Target, an EsaB/YukD family protein from Eubacteriales (possibly one domain of it): MMIVKVIFAEMNHAYDFKVDETQKVKQVATEMAEMIAEKEHLNLSKDPGMFLLCQQNRQSVFLPESTLADNQVSYGDTLFLV
Starting binder, a 73-residue minibinder: SKIEIIGDSDEHIDEQLRENLRILRKEMPEKIKEAKKKSGGDEKAIAALRDFFKERLTKLVIDYLKKNKYKSQ

Computed backbone of the complex, before any changes:
Amino acid sequence: MMIVKVIFAEMNHAYDFKVDETQKVKQVATEMAEMIAEKEHLNLSKDPGMFLLCQQNRQSVFLPESTLADNQVSYGDTLFLV
Amino acid sequence: SKIEIIGDSDEHIDEQLRENLRILRKEMPEKIKEAKKKSGGDEKAIAALRDFFKERLTKLVIDYLKKNKYKSQ
């Protein structure tokens, strides 16, 4: 488990998530979007696999079948959820 | 399976990026639904359309991050 800061790009807001860094990015991105939508009472378009995680400092998008650990995410890294 | 929100904070995001992402994300499921109807559920065509929208989302974000790298430094 690790803690990451995730900016939901559609909002002026970031969320601190406790997450399993060995879980696949496609699953992590979907779950983050669903949790944010529930917390904020948003109605997000529900198309599984269409949420992307990006790393701000590397200006890159994580591969869906990779994990946060594969991308060497650590404390202090900021991610974008698109 | 064990993902939790443990905090949140204000973050200032460029208004144009936020609006462009919101528009694109809202438009995509409508276009996919329409394409399913027109194509009779051709999964190959639908997958191609999803890839097209993923590419547009990716380009939009990467272009923004590259711009801010130059401005931030």

The structures here are computer predictions, and the changes in binding were computed by a model that scored those predicted interfaces; nothing was measured.

### Variant 1: I6L and R25I

The first variant made two edits to the starting design, I6L in strand 1 and R25I in helix 1, and was computed to be unfavorable. The binder's I6 had packed against the target's I3 and D16 and paired with D16 backbone to backbone. L6 kept all of that and added contact with the target's K18. The larger change was at position 25. R25 had formed a salt bridge with the target's E10, packed on F51 and hydrogen-bonded to the backbone of V82, whereas I25 only packed on E10. The likely reason is that isoleucine has no charge to offer E10, though the two edits were not tested apart. The starting design stayed the reference.

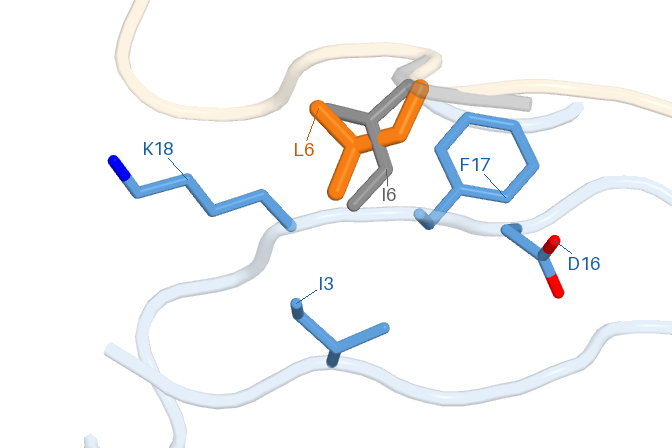
Close-up of the I6L edit with target residues I3, D16, F17 and K18; the old side chain is gray, the new one orange and the target's residues blue. Dashes in these pictures mark polar contacts in a single prediction; the text goes by what most predictions agree on, which may be fewer bonds.

### Variant 2: I5V, L21D and F53M

This variant combined I5V in strand 1, L21D in helix 1 and F53M in helix 2, and it was strongly disfavored by the calculation. In the reference, the binder's I5 packed on the target's Y15, F17, M35 and K39, L21 packed on V82, and F53 made only marginal contact with M50. The model could not place the edited binder reliably, so there were no new contacts to compare. One plausible cause was L21D, which put a negative charge where a greasy side chain had met V82. The other two edits could have contributed, and the reference did not change.

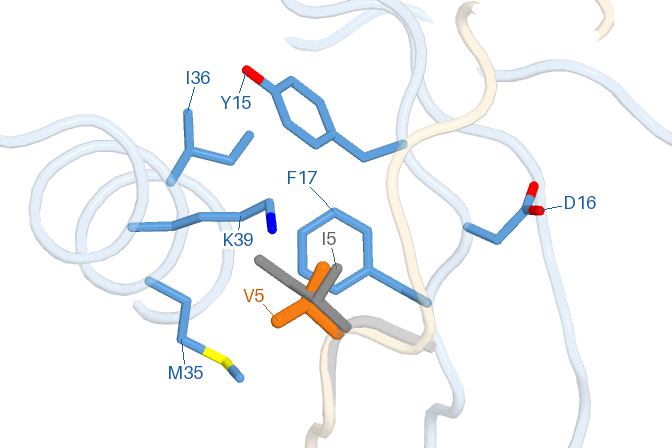
Close-up of the I5V edit with target residues Y15, D16, F17, M35, I36 and K39.

### Variant 3: G7R, I13L and R25Q

Here G7R in strand 1, I13L in the following loop and R25Q in helix 1 were tried together, and the set was computed to be unfavorable. R7 kept the backbone pairing of G7 with the target's D16 and added a salt bridge to it. L13 still packed on I7 and F80 and kept its backbone hydrogen bond to N12, but packed on A9 instead of N12. Q25 lost the salt bridge to E10, the packing on F51 and the hydrogen bond to the backbone of V82, leaving only marginal contacts. Glutamine is uncharged, which probably explains the lost salt bridge. Whatever R7 gained did not make up for the rest of the set, and the reference was kept.

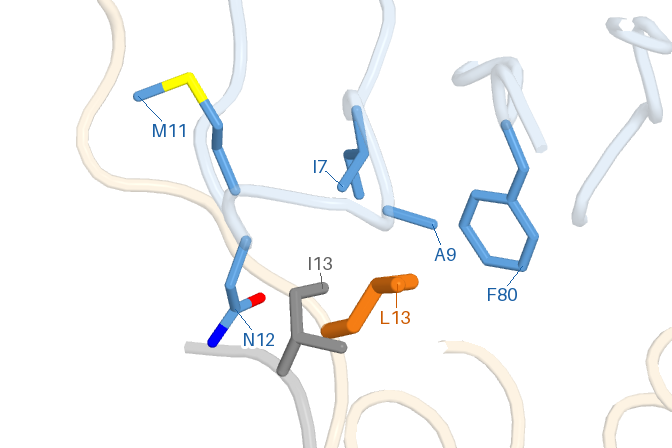
Close-up of the I13L edit with target residues I7, A9, M11, N12 and F80.

### Variant 4: K54R, I62L and K69P

With K54R and I62L in helix 2 and K69P in the loop after it, the calculation found essentially no change. The binder's K54 had packed on the target's M50; R54 did so too and also reached L52. I62 had packed on Q59, S60 and V61, while L62 held only Q59. K69 had packed on Q59, and P69 made no lasting contact. Small gains and losses may simply have balanced, but the contacts cannot settle that. None of the three edits was carried forward.

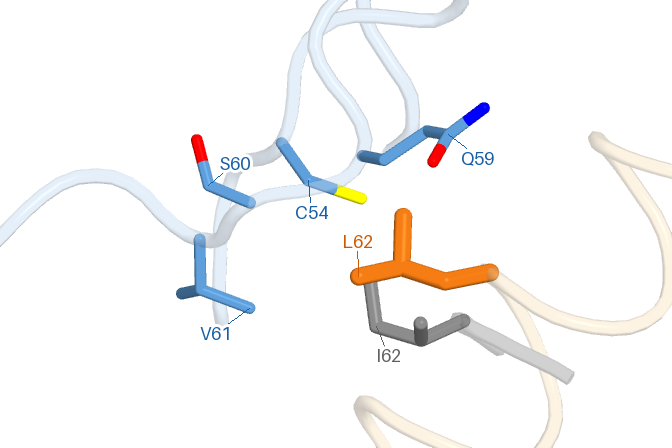
Close-up of the I62L edit with target residues C54, Q59, S60 and V61.

### Variant 5: E15W and R18E

Both edits, E15W and R18E, lay in helix 1, and the pair was disfavored by the calculation. E15 had made only slight contact with the target's N12. R18 did more: it packed on E10 and N12, and its side chain hydrogen-bonded to the backbone of E10. The edited binder had no dependable predicted placement, so its contacts could not be read. R18E probably hurt by setting a second negative charge near the target's E10, but the effect of W15 was not isolated. The reference stood.

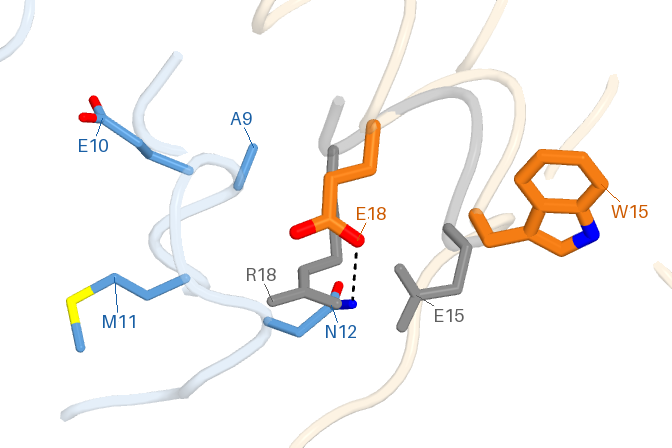
Close-up of the R18E and E15W edits with target residues A9, E10, M11 and N12.

### Variant 6: E11V, L65F and K69P

E11V in the loop after strand 1, L65F in helix 2 and K69P in the C-terminal loop were made together, and the set was computed to be favorable. V11 gave up the salt bridge of E11 with the target's K5 and its packing on I7. It kept the backbone pairing with N12 and the packing on H13, and added packing on N12 and A14. L65 had packed on Q56, Q59 and F80; F65 held all three and added C54 and Q55, plausibly because its aromatic ring is larger. P69 barely met Q59. No edit can be credited alone, and K69P had also been part of the neutral fourth variant. All three were carried forward in the new reference.

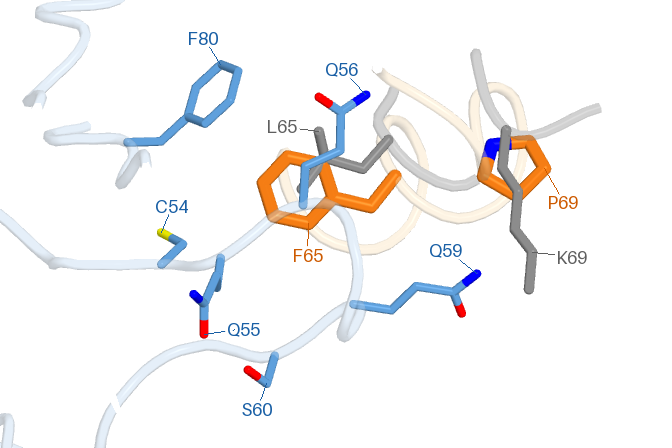
Close-up of the L65F and K69P edits with target residues C54, Q55, Q56, Q59, S60 and F80.

### Variant 7: I6V, I13A and F65Y

This variant joined I6V in strand 1, I13A in the loop and F65Y in helix 2, and was computed to be highly unfavorable. V6 matched I6 contact for contact, packing on the target's I3 and D16 and pairing with D16. I13 had packed on I7 and N12 and made a backbone hydrogen bond to N12; A13 only brushed N12, probably because alanine is so small. Y65 kept F80, reached I7 and gained a backbone hydrogen bond to Q56, but lost the packing on C54, Q55, Q56 and Q59. The losses were thus at positions 13 and 65, and their shares were not separated. The reference was unchanged.

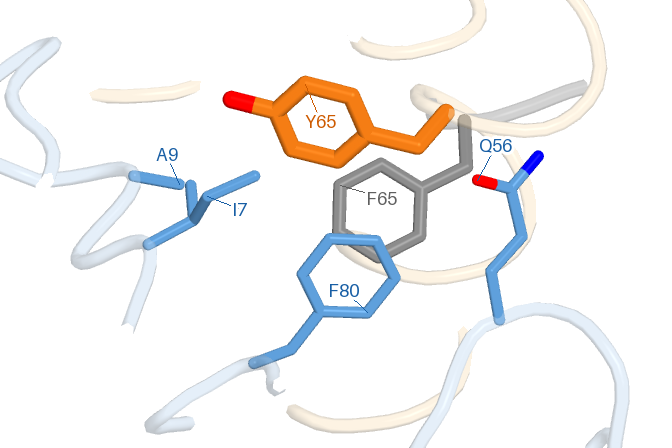
Close-up of the F65Y edit, with the old binder laid onto the new pose and target residues I7, A9, Q56 and F80 shown.

### Variant 8: I13V and I62L

The pair I13V, in the loop, and I62L, in helix 2, was favored by the calculation. V13 kept the packing on the target's N12 and the backbone hydrogen bond to it, and exchanged contact with I7 for contact with A9. L62 packed on S60 and V61 just as I62 had. Contacts this similar do not explain the gain, and the pair was not split. I62L had also featured in the neutral fourth variant, on an earlier reference. Both edits were carried forward.

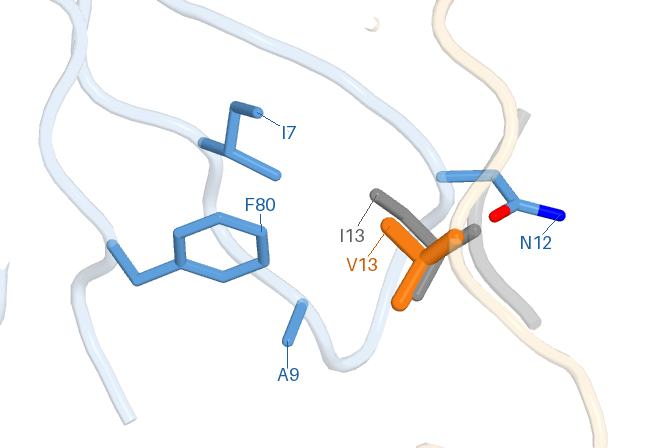
Close-up of the I13V edit with target residues I7, A9, N12 and F80.

### Variant 9: K54Q, L62Y and N68W

K54Q and L62Y in helix 2, with N68W in the loop beyond, were computed to be unfavorable as a set. Q54 gave up packing on the target's M50 for a side-chain hydrogen bond to the backbone of G49. Y62 kept S60 and V61 and added a side-chain hydrogen bond to the backbone of V61. W68 retained the backbone hydrogen bond that N68 had made to Q56. Elsewhere, the binder's F65 stopped packing on F80. The edited positions looked about as well connected as before, so the contacts offer little explanation. The reference stayed in place.

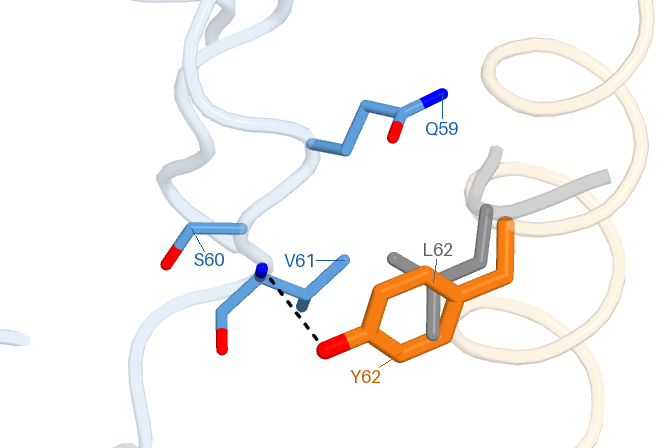
Close-up of the L62Y edit with target residues Q59, S60 and V61.

### Variant 10: L57F, Y70I and K71I

L57F in helix 2 was combined with Y70I and K71I near the C-terminus, and the calculation favored the result. F57 made only marginal contact with the target's L52, although L57 had packed on both L52 and V82. I70 kept the packing of Y70 on N57 and added Q56. K71 had barely met Q56, and I71 had no stable contact. The gain at position 70 fits the outcome, but the loss at 57 does not, so the contacts explain this result only in part. All three edits entered the new reference.

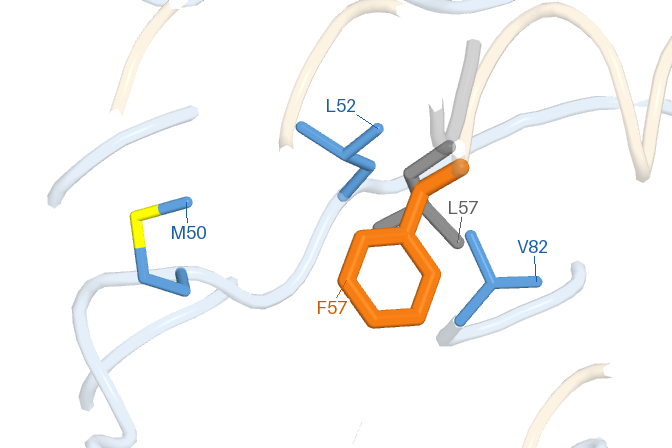
Close-up of the L57F edit with target residues M50, L52 and V82.

### Variant 11: G7L, R50H and Y64N

G7L in strand 1 was tried with R50H and Y64N in helix 2, and the set was strongly disfavored by the calculation. L7 preserved the backbone pairing with the target's D16 and packed on that residue as well. H50 kept the packing on M50 but lost the salt bridge between R50 and D47, perhaps because histidine is often uncharged. N64 lost a marginal contact with Q56. A new salt bridge from the binder's D8 to the target's K39 did not offset the computed penalty. The reference was retained.

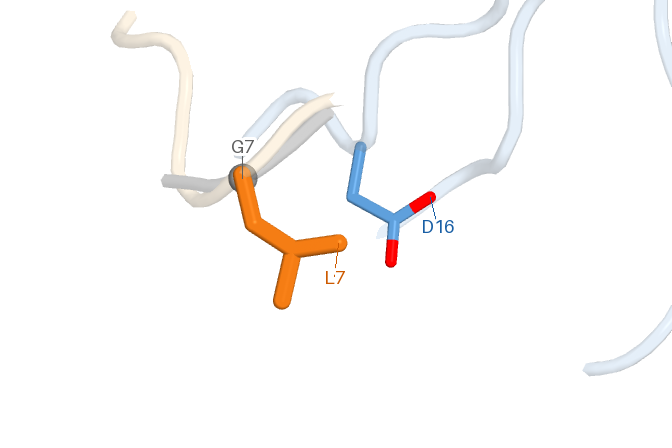
Close-up of the G7L edit with target residue D16.

### Variant 12: I6W, R18K and K54E

I6W in strand 1, R18K in helix 1 and K54E in helix 2 were together computed to be unfavorable. W6 held the target's I3 and D16, kept the backbone pairing and added the target's K18. At the binder's own position 18, lysine packed on E10 and M11 and hydrogen-bonded to N12, where arginine had packed on E10 and N12. E54 kept M50 and gained L52. Every edited position had as much contact as before or more, so the contacts do not explain the penalty. The reference did not move.

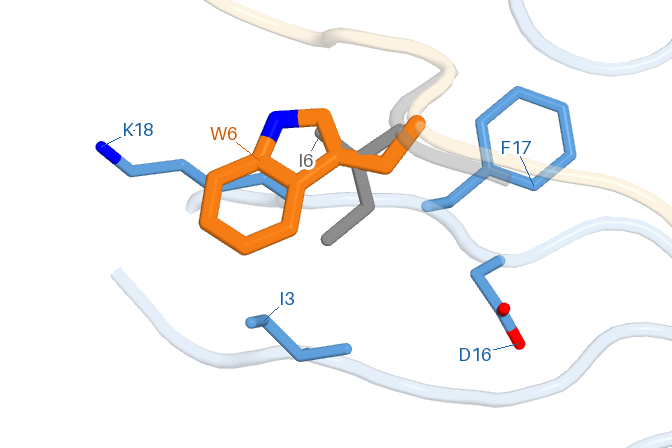
Close-up of the I6W edit with target residues I3, D16, F17 and K18.

### Variant 13: L21Q, R50L and F65Y

L21Q in helix 1 joined R50L and F65Y in helix 2, a combination computed to be highly unfavorable. Q21 lost V82 but packed on the target's F8, A9 and E10 and formed side-chain hydrogen bonds to the backbones of A9, E10 and L81. L50 lost the salt bridge to D47, as expected for an uncharged side chain, and only skimmed G49 and M50. Y65 held Q56 and F80 but no longer packed on C54, Q55 or Q59. The new hydrogen bonds at position 21 did not rescue the set, and the reference remained.

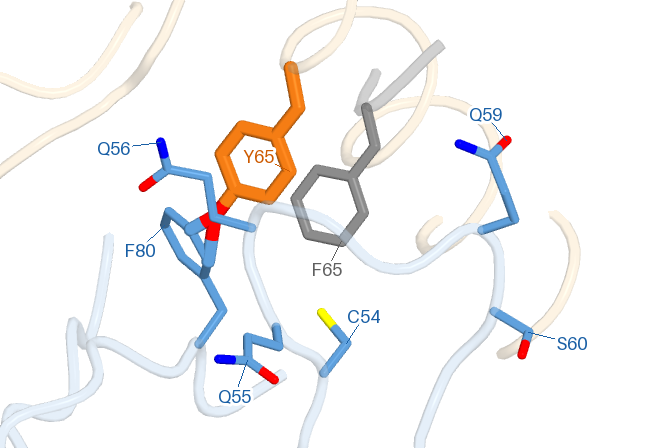
Close-up of the F65Y edit with target residues C54, Q55, Q56, Q59, S60 and F80.

### Variant 14: G7A, R22F and L62A

The edits G7A in strand 1, R22F in helix 1 and L62A in helix 2 were disfavored by the calculation as a group. A7 kept the backbone pairing with the target's D16 and packed on it. F22 lost the slight contact R22 had with E10. A62 lost the packing of L62 on S60 and V61, probably because alanine is too short to replace leucine there. That was the clearest loss, though the edits were not tested singly. The reference was kept.

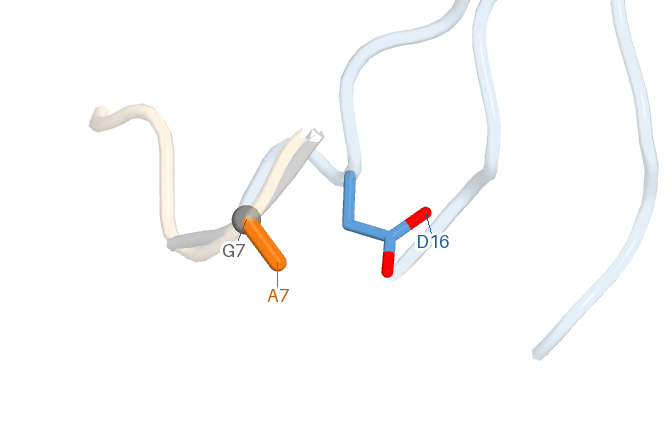
Close-up of the G7A edit with target residue D16.

### Variant 15: I3E, R50L and N68T

I3E near the N-terminus, R50L in helix 2 and N68T in the C-terminal loop were strongly disfavored by the calculation. The binder's I3 had packed on the target's F17, V19, V28, E31 and M35. E3 kept only V19 and sat close to E31, where two negative charges would be expected to repel. L50 still packed on M50 but lost the salt bridge to D47. T68 kept the backbone hydrogen bond to Q56. Both I3E and R50L cost contacts, so neither can be blamed alone. The reference was unaffected.

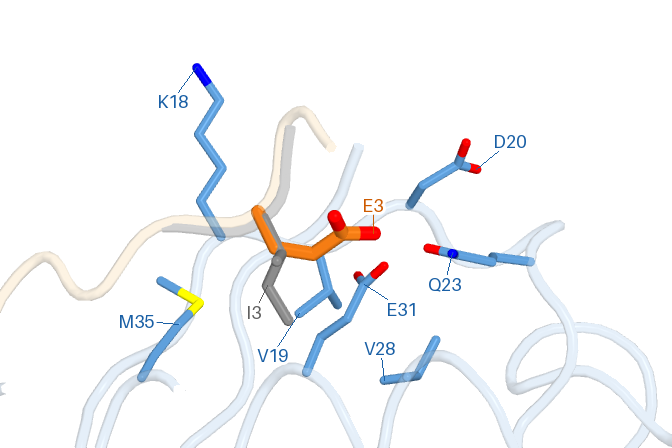
Close-up of the I3E edit with target residues K18, V19, D20, Q23, V28, E31 and M35.

### Variant 16: I5L, H12T and F65Y

I5L in strand 1, H12T in the loop and F65Y in helix 2 were computed to be highly unfavorable together. L5 still packed on the target's Y15 and F17 but met K39 instead of M35. T12 touched N12 as lightly as H12 had. Y65 packed only on F80, losing C54, Q55, Q56 and Q59; the added polar hydroxyl may have suited this patch poorly. The binder's D8 gained a salt bridge with K39, without rescuing the set. The reference stayed as it was.

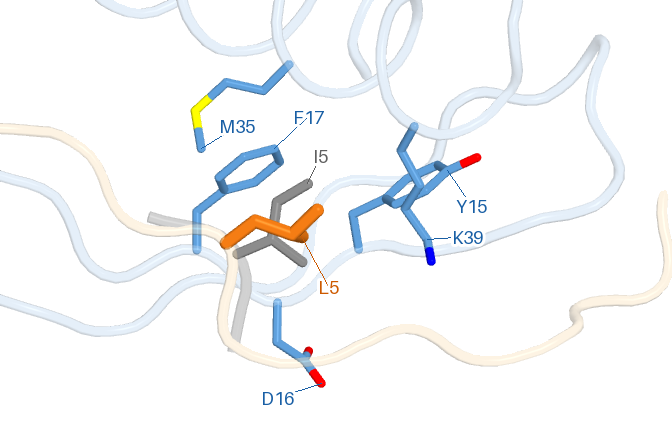
Close-up of the I5L edit with target residues Y15, D16, F17, M35 and K39.

### Variant 17: K2R, V13L and R22E

K2R at the N-terminus, V13L in the loop and R22E in helix 1 were computed to be unfavorable. R2 had the same marginal contacts with the target's M1 and K18 as K2. L13 kept A9 and the backbone hydrogen bond to N12, and added F80. E22 lost the slight contact with E10, consistent with like charges avoiding each other. Some packing also disappeared elsewhere, including that of the binder's L21 on A9. The added contact at position 13 did not bring a better result, and the reference was maintained.

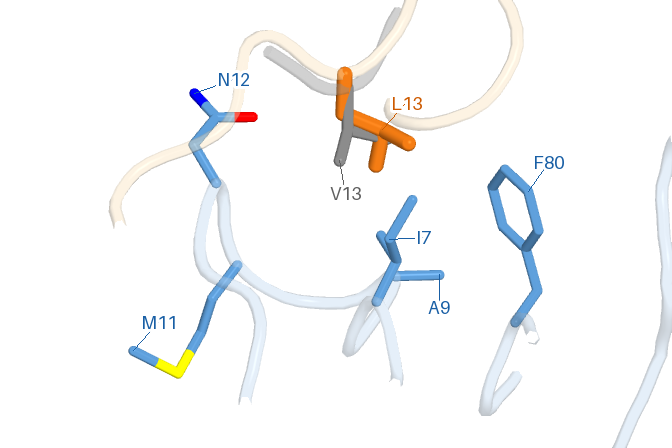
Close-up of the V13L edit with target residues I7, A9, M11, N12 and F80.

### Variant 18: I3T, K54R and L62F

I3T near the N-terminus, with K54R and L62F in helix 2, was strongly disfavored by the calculation. T3 kept the target's F17, E31 and M35 and hydrogen-bonded to E31, but lost V19 and V28, probably because threonine is smaller and more polar than isoleucine. R54 exchanged M50 for L52. F62 kept V61 and lost S60. All three positions shifted, so the penalty could not be assigned to one of them. The reference held.

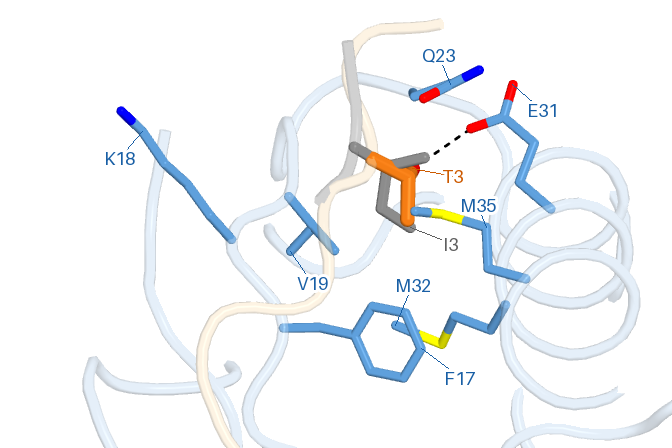
Close-up of the I3T edit with target residues F17, K18, V19, Q23, E31, M32 and M35.

### Variant 19: M28F, V61N and P69K

M28F in helix 1, V61N in helix 2 and P69K in the C-terminal loop were computed to be highly unfavorable. F28 left the target's M50 and packed on L52, V61, L63 and P64. The binder's own V61 had packed on C54 and V82; N61 held neither, plausibly because its polar side chain suited that greasy contact poorly. K69 lost the slight contact P69 had with Q59. The extra packing by F28 did not compensate, and the reference was not replaced.

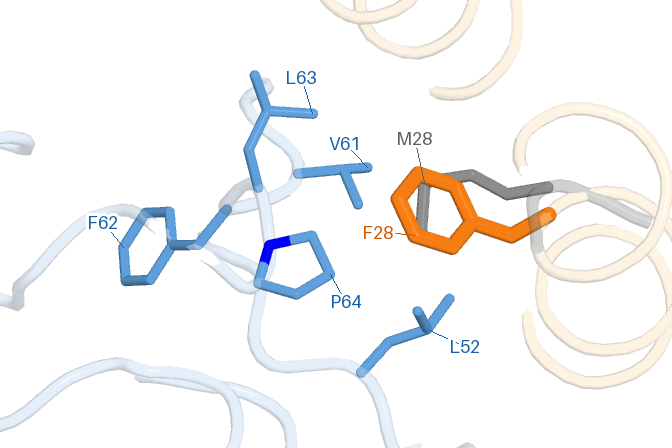
Close-up of the M28F edit, with the old binder laid onto the new pose and target residues L52, V61, F62, L63 and P64 shown.

### The final design

The overall best was the design from variant 10, computed to be far better than the start. It carried E11V, I13V, L57F, I62L, L65F, K69P, Y70I and K71I.

Final binder: SKIEIIGDSDVHVDEQLRENLRILRKEMPEKIKEAKKKSGGDEKAIAALRDFFKERFTKLVLDYFKKNPIISQ

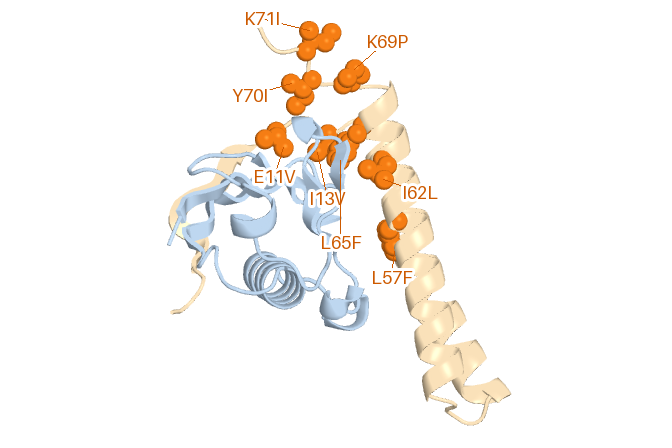
The whole final complex, with the target pale blue, the binder pale orange and the side chains that differ from the start as orange spheres.

### What this target wants from a binder

The predictions favored a first strand that pairs with the target's D16 and carries isoleucine at 3 and 5, against F17 and its neighbors. Charged or smaller polar replacements at 3, and valine or leucine at 5, appeared only in strongly disfavored sets. Every set that changed I6 or G7 also lost, even with the backbone pairing intact, so both are best left alone.

At position 13, valine was favored over isoleucine in a paired edit, while sets with leucine or alanine lost. Position 65 wanted phenylalanine: tyrosine was strongly disfavored in three different sets, each time with less packing around C54 and Q59. Leucine suited position 62, and hydrophobic side chains suited 21 and 61, near V82.

Arginine was the safest choice at 18 and 25, near E10, and at 50, opposite D47. No set that replaced one of them was favored, and losing the salt bridge at 25 or 50 always accompanied a penalty. Negative charge is best avoided near E10 and E31.

Some lessons stay open. Valine at 11, phenylalanine at 57, proline at 69 and isoleucine at 70 and 71 arrived in favorable groups, so their separate worth is unknown. Nor did added contacts guarantee a better prediction, as tryptophan at 6 and glutamine at 21 showed.